# Fitting an antibody to a surface of charges and small side chains

How do you grip a surface where arginines and glutamates sit among glycines, alanines and nonpolar side chains? Charged groups need partners if they are buried, while the smallest residues offer little beyond their backbone. This is the problem that a Thoeris anti-defense 2-like domain-containing protein poses for an antibody Fv.

The target sequence: MNYGQAIEGMKRGGAARRTVGSLVRIVERGTPLEYIEIVEAGVGRKPYVPTVADQLAEDWQIAQAPVKVVAA

The starting heavy and light chains: VH: QVQLVQSGGGLVQPGGSLRVSCAASGFTIGDYILDWVRQAPGKGFEWVGRSRSKKYNFTTEYAASVRGRFTISRHTSEDLLYLELNTVKTEDTAVYFCARIPDPELLFSPALNLLDIWGQGTMVTVSS VL: DIQMTQSPSSVSASVGDRVIITCRASQGIEEDLAWYQQKPGRAPRLLIYDASYLQSGVPSRFSGRGSGTEFTLTINSLQPEDFATYYCQQHYDTKTTFGGGTKVEIK

Modelled complex:
């Protein structure tokens, strides 16, 4: 999906990532402190500042967990 | 099979030093960020420190309780993670675990400090 | 530091019972909570991450819920192998912290 579709997916409660990249998500939903953060495991979290490559990319994916999954 | 195998530890006097080691089986330890976490007898867990992966030049971070006394390092040729405990105190008595932060590409999660694989633990006893 | 508070500290239960364990965070942590199982003399085992996702190989009788500051672990139909101590962990902050544990004992 493209960048705009990824933004709309996150508004619905998902997190987003490109095929290779760190995960981004909306935090503080519905509050004055709402923003998009980028999370880098074991390193940190910070406000997400998209690159031009990110904005033009079409390899965005949404991570959703709407249902608890049974272990295999 | 993916696991972390620990060695070292034992009895040490206050003010002394010792080293705990951690080795990977089924994966390359240098590709992963790893934590040291300890559990005092009959107590919960306390995070001790972190060694980041080769991608982050093996940078380290420490809990305030151990900063300046403990050192985390890696042995690149033998693919090992070390925790060196120096100037030890009786309150450092615990089981010490190494644990792996999962690859975010595989988990697809904002898990900043999730620990998916734990070593078997190494007892360190500090007493006179 | 984010403080994690577990309750109860222990529970006595029988095989087949439903057990509910609560974890509270001192500040909002989104869904960034994990649950671990530890048996005496053993390393912890990851059960649940992101509040509600089962780790591979974990039985479906384990489930998690919560967001923000309040989280629960539920064990449906307790089995003999489930008698252990359970810990929550916030994986939101770089300086990760754990709950004090809940010991599930056979009645």
């Amino acid at each position: 999906m493209n960048y705009g579709q990824a933004i709309e997916g996150m508004k619905r409660g998902g997190a987003a990532r490109r095929t290779v990249g760190s995960l981004v998500r909306i935090v503080e939903r519905g509050t004055p402190l709402e923003y998009i953060e980028i999370v880098e495991a074991g390193v940190g979290r910070k406000p997400y500042v998209p690159t031009v490559a990110d904005q033009l990319a079409e390899d965005w994916q949404i991570a959703q967990a709407p249902v608890k999954v049974v272990a295999a | 099979q993916v696991q972390l195998v620990q060695s070292g530890g034992g009895l040490v006097q206050p003010g002394g030093s010792l080293r705990v080691s951690c080795a990977a089986s089924g994966f390359t330890i240098g590709d992963y960020i790893l934590d040291w976490v300890r559990q005092a007898p009959g107590k919960g867990f306390e995070w001790v420190g972190r060694s980041r992966s080769k991608k982050y030049n093996f940078t380290t971070e420490y809990a305030a309780s151990v900063r300046g006394r403990f050192t985390i390092s890696r042995h690149t040729s033998e693919d090992l993670l070390y925790l060196e405990l120096n100037t030890v105190k009786t309150e450092d008595t615990a089981v010490y675990f190494c644990a792996r932060i999962p690859d975010p590409e595989l988990l697809f999660s904002p898990a900043l400090n999730l620990l998916d694989i734990w070593g078997q633990g190494t007892m360190v006893t500090v007493s006179s | 530091d984010i403080q994690m508070t577990q309750s109860p500290s222990s529970v006595s239960a029988s095989v087949g019972d439903r057990v509910i364990i609560t974890c509270r965070a001192s500040q909002g942590i989104e869904e960034d909570l994990a649950w671990y199982q530890q048996k005496p003399g053993r390393a912890p085992r990851l059960l649940i991450y992101d509040a509600s996702y089962l780790q591979s190989g974990v039985p479906s009788r384990f489930s998690g819920r919560g967001s923000g500051t309040e989280f629960t672990l539920t064990i449906n139909s307790l089995q003999p192998e489930d008698f252990a101590t359970y810990y929550c962990q916030q994986h939101y902050d770089t300086k990760t912290t754990f709950g004090g544990g809940t010991k599930v004992e056979i009645k």

Numbering runs sequentially along each chain, without an antibody numbering scheme. Binder residues are marked heavy or light, and all others belong to the target. Every structure and outcome here comes from computational prediction of the interface, not from measurement. Each variant is compared with the parent, the best design so far.

## 1. What does heavy K55N do?

It is predicted to impair binding. In the parent, this CDR-H2 lysine only grazes E40, and with asparagine the complex cannot be placed reliably. Losing a positive charge near a glutamate may matter, though so faint a contact explains little.

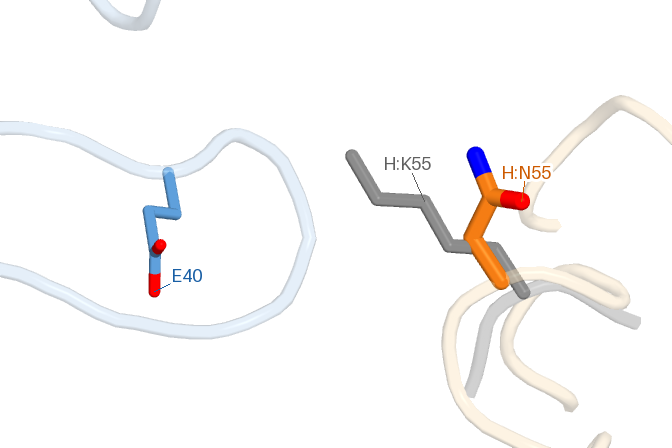
Heavy K55N near E40, with the old side chain gray, the new one orange and target residues blue. Here and below, any dashes link polar atoms that lie close in one sampled model; the text goes by what most predictions agree on, which may be fewer bonds.

## 2. How do heavy N113Q and light Y92Q fare?

Predicted affinity falls. Heavy N113 in CDR-H3 merely brushes G42, whereas light Y92 in CDR-L3 lies against R45 and makes a backbone hydrogen bond to it. The variant's binding geometry is uncertain. Glutamine lacks the flat ring that suits an arginine, but either substitution could be responsible.

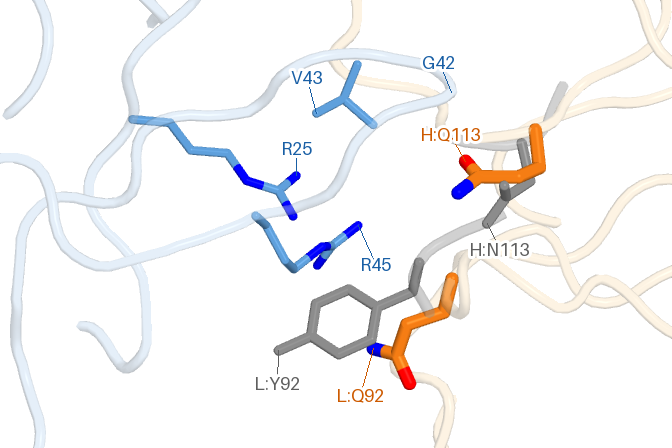
Light Y92Q and heavy N113Q, shown with R25, G42, V43 and R45.

## 3. What about heavy R52S with heavy I101Y?

This variant is predicted to bind more weakly, and no dependable pose emerges. Heavy R52 in CDR-H2 hydrogen bonds to the G42 backbone, which serine is probably too short to reach. Heavy I101 in CDR-H3 skims A41 and G42, where tyrosine might be too bulky.

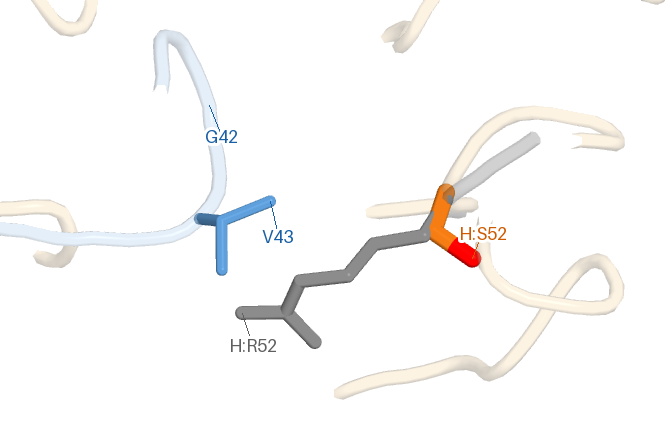
Heavy R52S beside G42 and V43.

## 4. What happens with light E30K and light D32E?

The pair is inferior by the score. In CDR-L1, light E30 rests against R25 and V27, near the like-charged E28, while light D32 forms a salt bridge with R25. The variant has no well-defined pose. Lysine may just trade repulsion from E28 for repulsion from R25, and the longer glutamate may misalign the bridge.

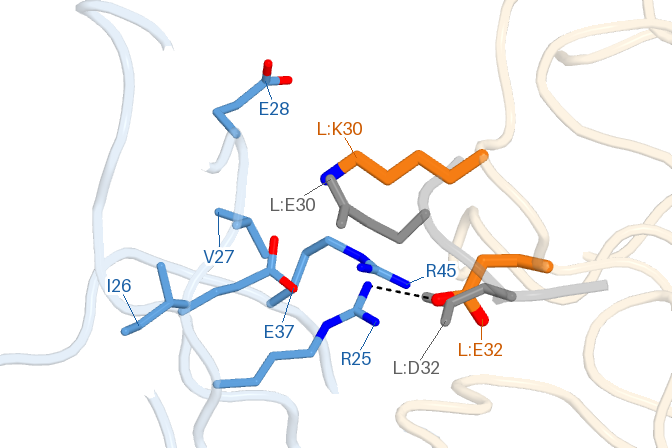
Light E30K and light D32E among R25, V27, E28, E37 and R45.

## 5. And light E30N with light Y92Q?

These are predicted to bind worse, leaving the docking unresolved. Asparagine removes the like charge near E28, but also any attraction to R25, and the ring against R45 is gone again. Light Y92Q has now appeared in two weaker variants, though never alone, so the parent keeps both residues without a clear culprit.

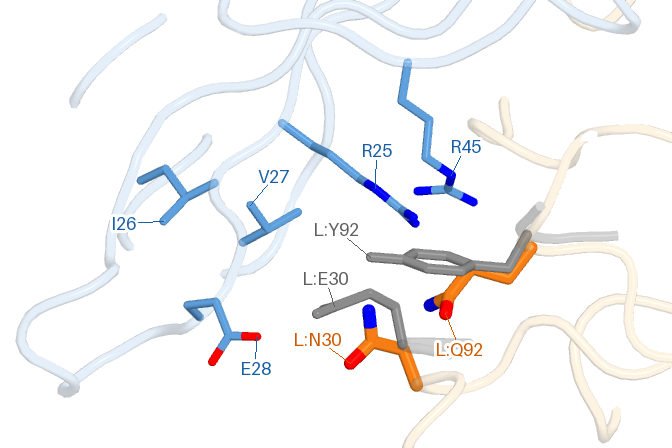
Light E30N and light Y92Q, with R25, V27, E28 and R45.

## 6. What comes of heavy I33V and heavy P110R?

Together they are predicted to improve binding. Heavy P110 in CDR-H3 lies against L23, R25 and V39. The arginine instead forms a salt bridge with E37, packs against V39 and R45, and makes a backbone hydrogen bond to R45, despite their like charges. In CDR-H1, valine touches G42 more lightly than isoleucine does.

The whole pose shifts: heavy K55 gains a hydrogen bond to S22 and heavy I101 meets A41, while heavy L112 leaves V39 and A41. The salt bridge is a plausible source of the gain, but neither substitution is tested alone. Both carry forward.

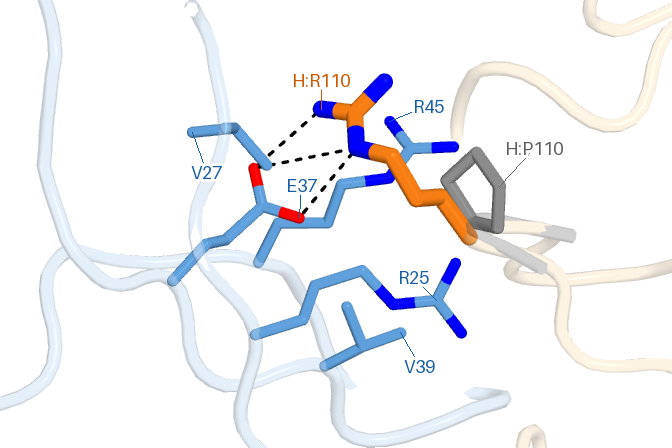
Heavy P110R with R25, V27, E37, V39 and R45, the old binder overlaid on the new pose.

## 7. How do heavy I101V and light Y53E perform?

Predicted affinity falls sharply, and the model cannot settle on a pose. Heavy I101 rests on A41, and light Y53 in CDR-L2 lies along K68 and V70. Glutamate could in principle pair with the lysine, but both substitutions remove nonpolar surface, which may count for more.

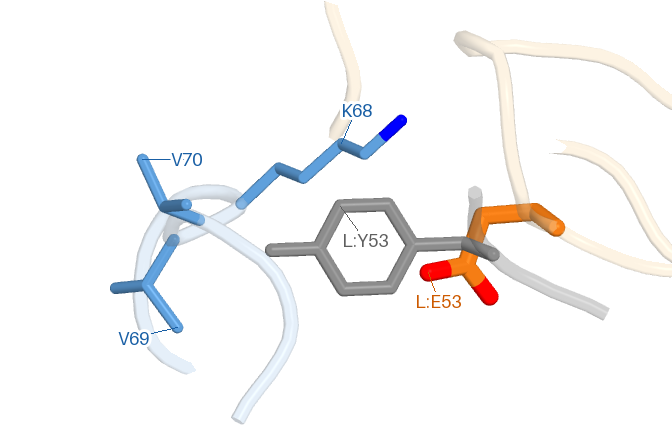
Light Y53E next to K68, V69 and V70.

## 8. What does heavy K55N do in this parent?

It is again predicted to impair binding. The lysine now hydrogen bonds to S22, whereas the shorter asparagine finds no lasting partner. Backbone hydrogen bonds from heavy L107 and F108 to K68 also disappear, suggesting that the change is felt beyond its own loop.

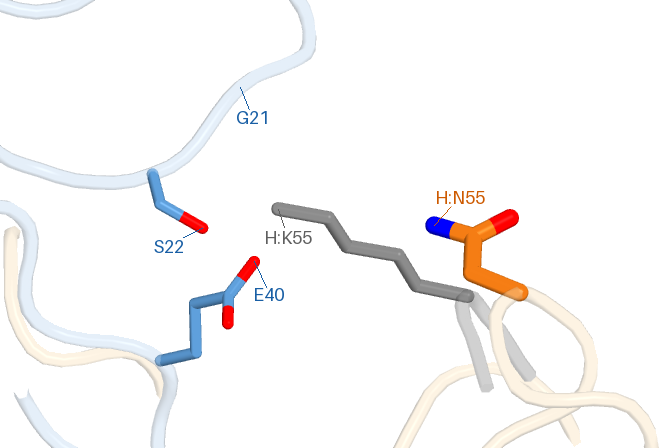
Heavy K55N near G21, S22 and E40.

## 9. What is the effect of heavy V33S?

The variant is predicted to bind far more weakly, with no trustworthy pose. Heavy V33 makes only glancing contact with A41 and G42, so the contacts alone do not account for such a drop. Perhaps a nonpolar side chain here supports the pocket around that target turn.

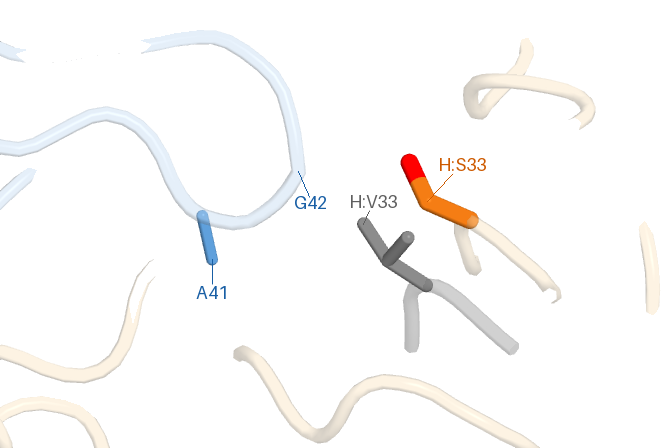
Heavy V33S beside A41 and G42.

## 10. And heavy R50S?

Predicted binding is much worse. This CDR-H2 arginine sits against G42, and with serine the binding mode becomes uncertain. Glycine has no side chain to offer, so the binder probably needs a long one of its own to close the gap.

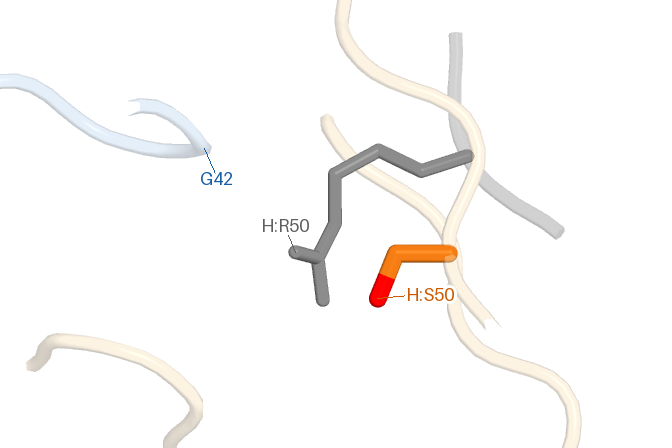
Heavy R50S facing G42.

## 11. What happens when heavy K55N comes with heavy E105W?

This variant is predicted to bind more tightly. Heavy E105 in CDR-H3 contacts R17, L23 and A63, with a salt bridge to R17. Tryptophan gives up the bridge but extends the packing to A15, A16, Q61 and I62. Its broad ring suits nonpolar surface and can lie against an arginine.

Heavy N55 loses the bond to S22 and only brushes T19 and V20. Since heavy K55N alone scores worse in this same parent, tryptophan is the likely source of the gain. Both substitutions are kept.

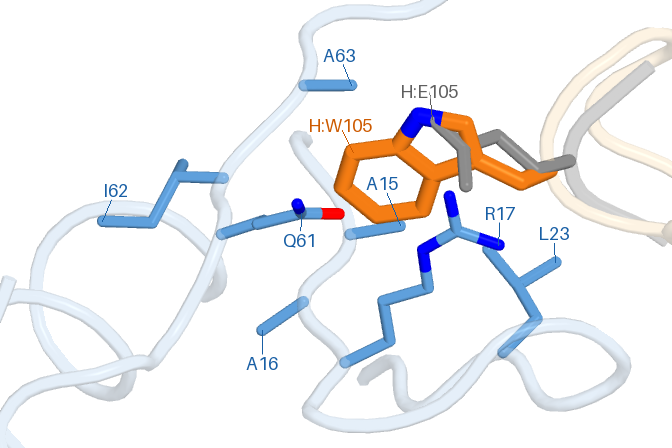
Heavy E105W among A15, A16, R17, L23, Q61, I62 and A63.

## 12. How does heavy W105S fare with light L54Y?

It is far inferior by the score, and yields no convincing pose. Serine cannot cover the patch beneath the tryptophan. However, light L54 in CDR-L2 packs against V69 and shares a backbone hydrogen bond with it, so the larger tyrosine may do harm too.

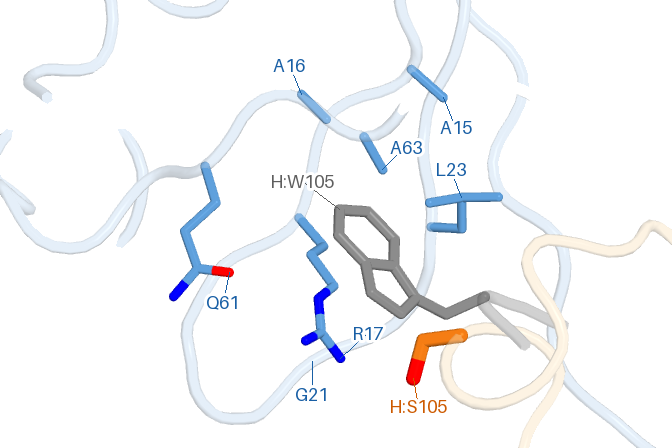
Heavy W105S with A15, A16, R17, L23, Q61 and A63.

## 13. What about heavy W105Q with heavy R110N?

Predicted affinity drops steeply, and the complex is no longer placed with confidence. Glutamine lacks the ring that spans R17, L23 and A63, while asparagine has no charge for the bridge to E37. With two major contacts changed at once, the loss cannot be apportioned.

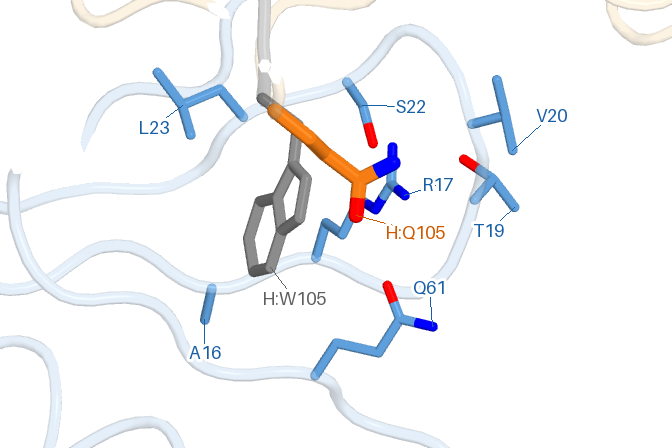
Heavy W105Q near A16, R17, L23 and Q61, the variant overlaid on the parent's pose.

## 14. What does heavy L112A change?

It is predicted to improve binding. This CDR-H3 leucine packs against G44 and R45 and shares a backbone hydrogen bond with G42. Alanine gives up R45 but keeps the rest. Meanwhile, heavy V33 and I101 gain contact with A41, and heavy R50 hydrogen bonds to the G42 backbone. The smaller side chain seems to let the turn seat more snugly, and this variant becomes the parent.

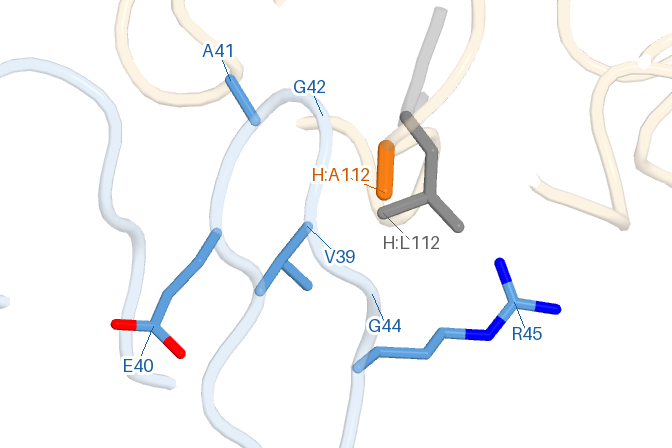
Heavy L112A alongside V39, A41, G42, G44 and R45.

## 15. Where does heavy W105D lead?

This single substitution is predicted to bind far worse. Of the tryptophan's broad footprint, aspartate retains only L23, adding a hydrogen bond to its backbone. It forms no salt bridge with R17, and the one from heavy D103 is lost, as is heavy N55's hydrogen bond to the V20 backbone. Coverage appears to matter more here than opposite charge.

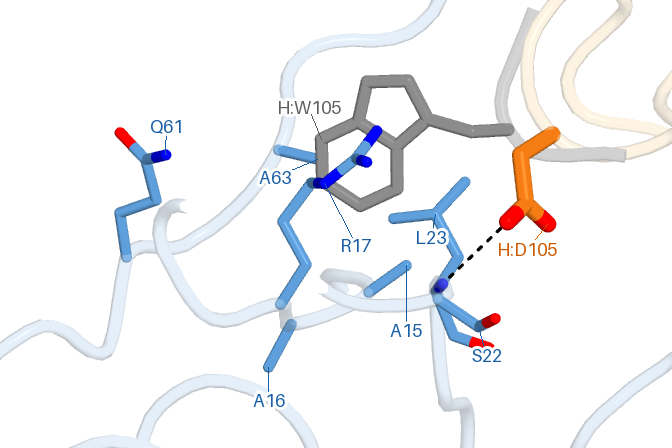
Heavy W105D with A15, A16, R17, L23, Q61 and A63.

## 16. What do heavy A111V and light T96N do?

They are predicted to impair binding. Heavy A111 in CDR-H3 grazes V39 and R45, and valine grazes only V39. Light position 96 in CDR-L3 has no persistent target contact with either residue. Some packing is even gained elsewhere, so the contacts leave this result unexplained.

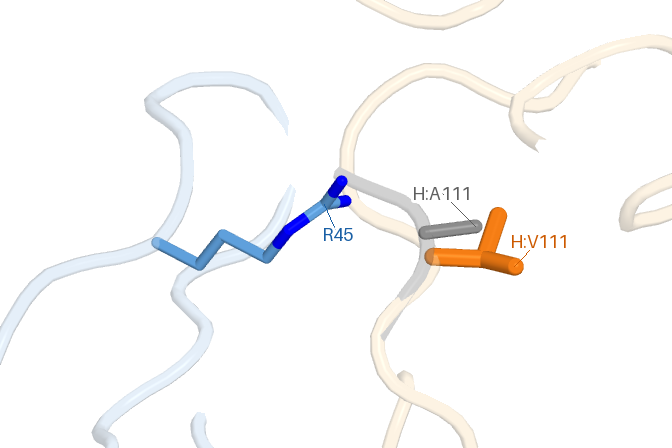
Heavy A111V near R45.

## What this target wants

Variant 14 is the best overall, carrying heavy I33V, K55N, E105W, P110R and L112A with an unchanged light chain. It is predicted to bind far better than the starting design, although its modelled interface is only moderately confident.

Its sequence: VH: QVQLVQSGGGLVQPGGSLRVSCAASGFTIGDYVLDWVRQAPGKGFEWVGRSRSKNYNFTTEYAASVRGRFTISRHTSEDLLYLELNTVKTEDTAVYFCARIPDPWLLFSRAANLLDIWGQGTMVTVSS VL: DIQMTQSPSSVSASVGDRVIITCRASQGIEEDLAWYQQKPGRAPRLLIYDASYLQSGVPSRFSGRGSGTEFTLTINSLQPEDFATYYCQQHYDTKTTFGGGTKVEIK

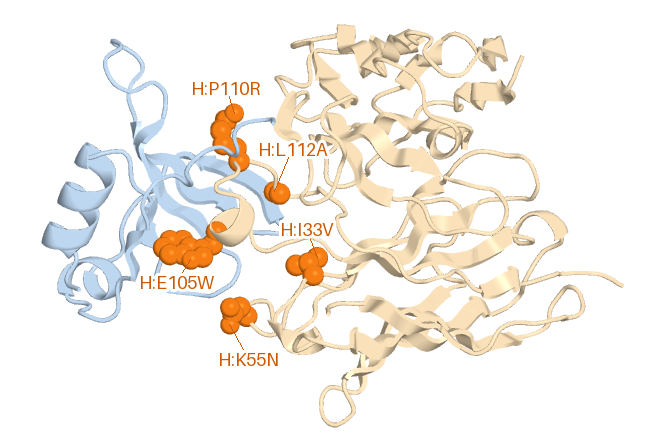
The final complex, with the target pale blue, the binder pale orange and side chains that differ from the start as orange spheres.

The predictions favor an interface led by CDR-H3. Heavy 105 wants a broad ring over R17, L23 and A63, flanked by the packing of heavy P104 and F108, with heavy D103 pairing with R17. Arginine at heavy 110 suits E37, though that evidence comes from paired substitutions.

Around the A41–G44 turn, they favor a small residue at heavy 112, nonpolar side chains at heavy 33 and 101, and arginines at heavy 50 and 52 that reach the G42 backbone. On the light chain, acidic E30 and D32 end up paired with R45, and Y53 lies against K68.

The changes to avoid, by these predictions, are smaller polar residues at heavy 105 and serine at heavy 33 or 50. Less certainly, the same goes for replacing the light chain's acids and tyrosines at the interface.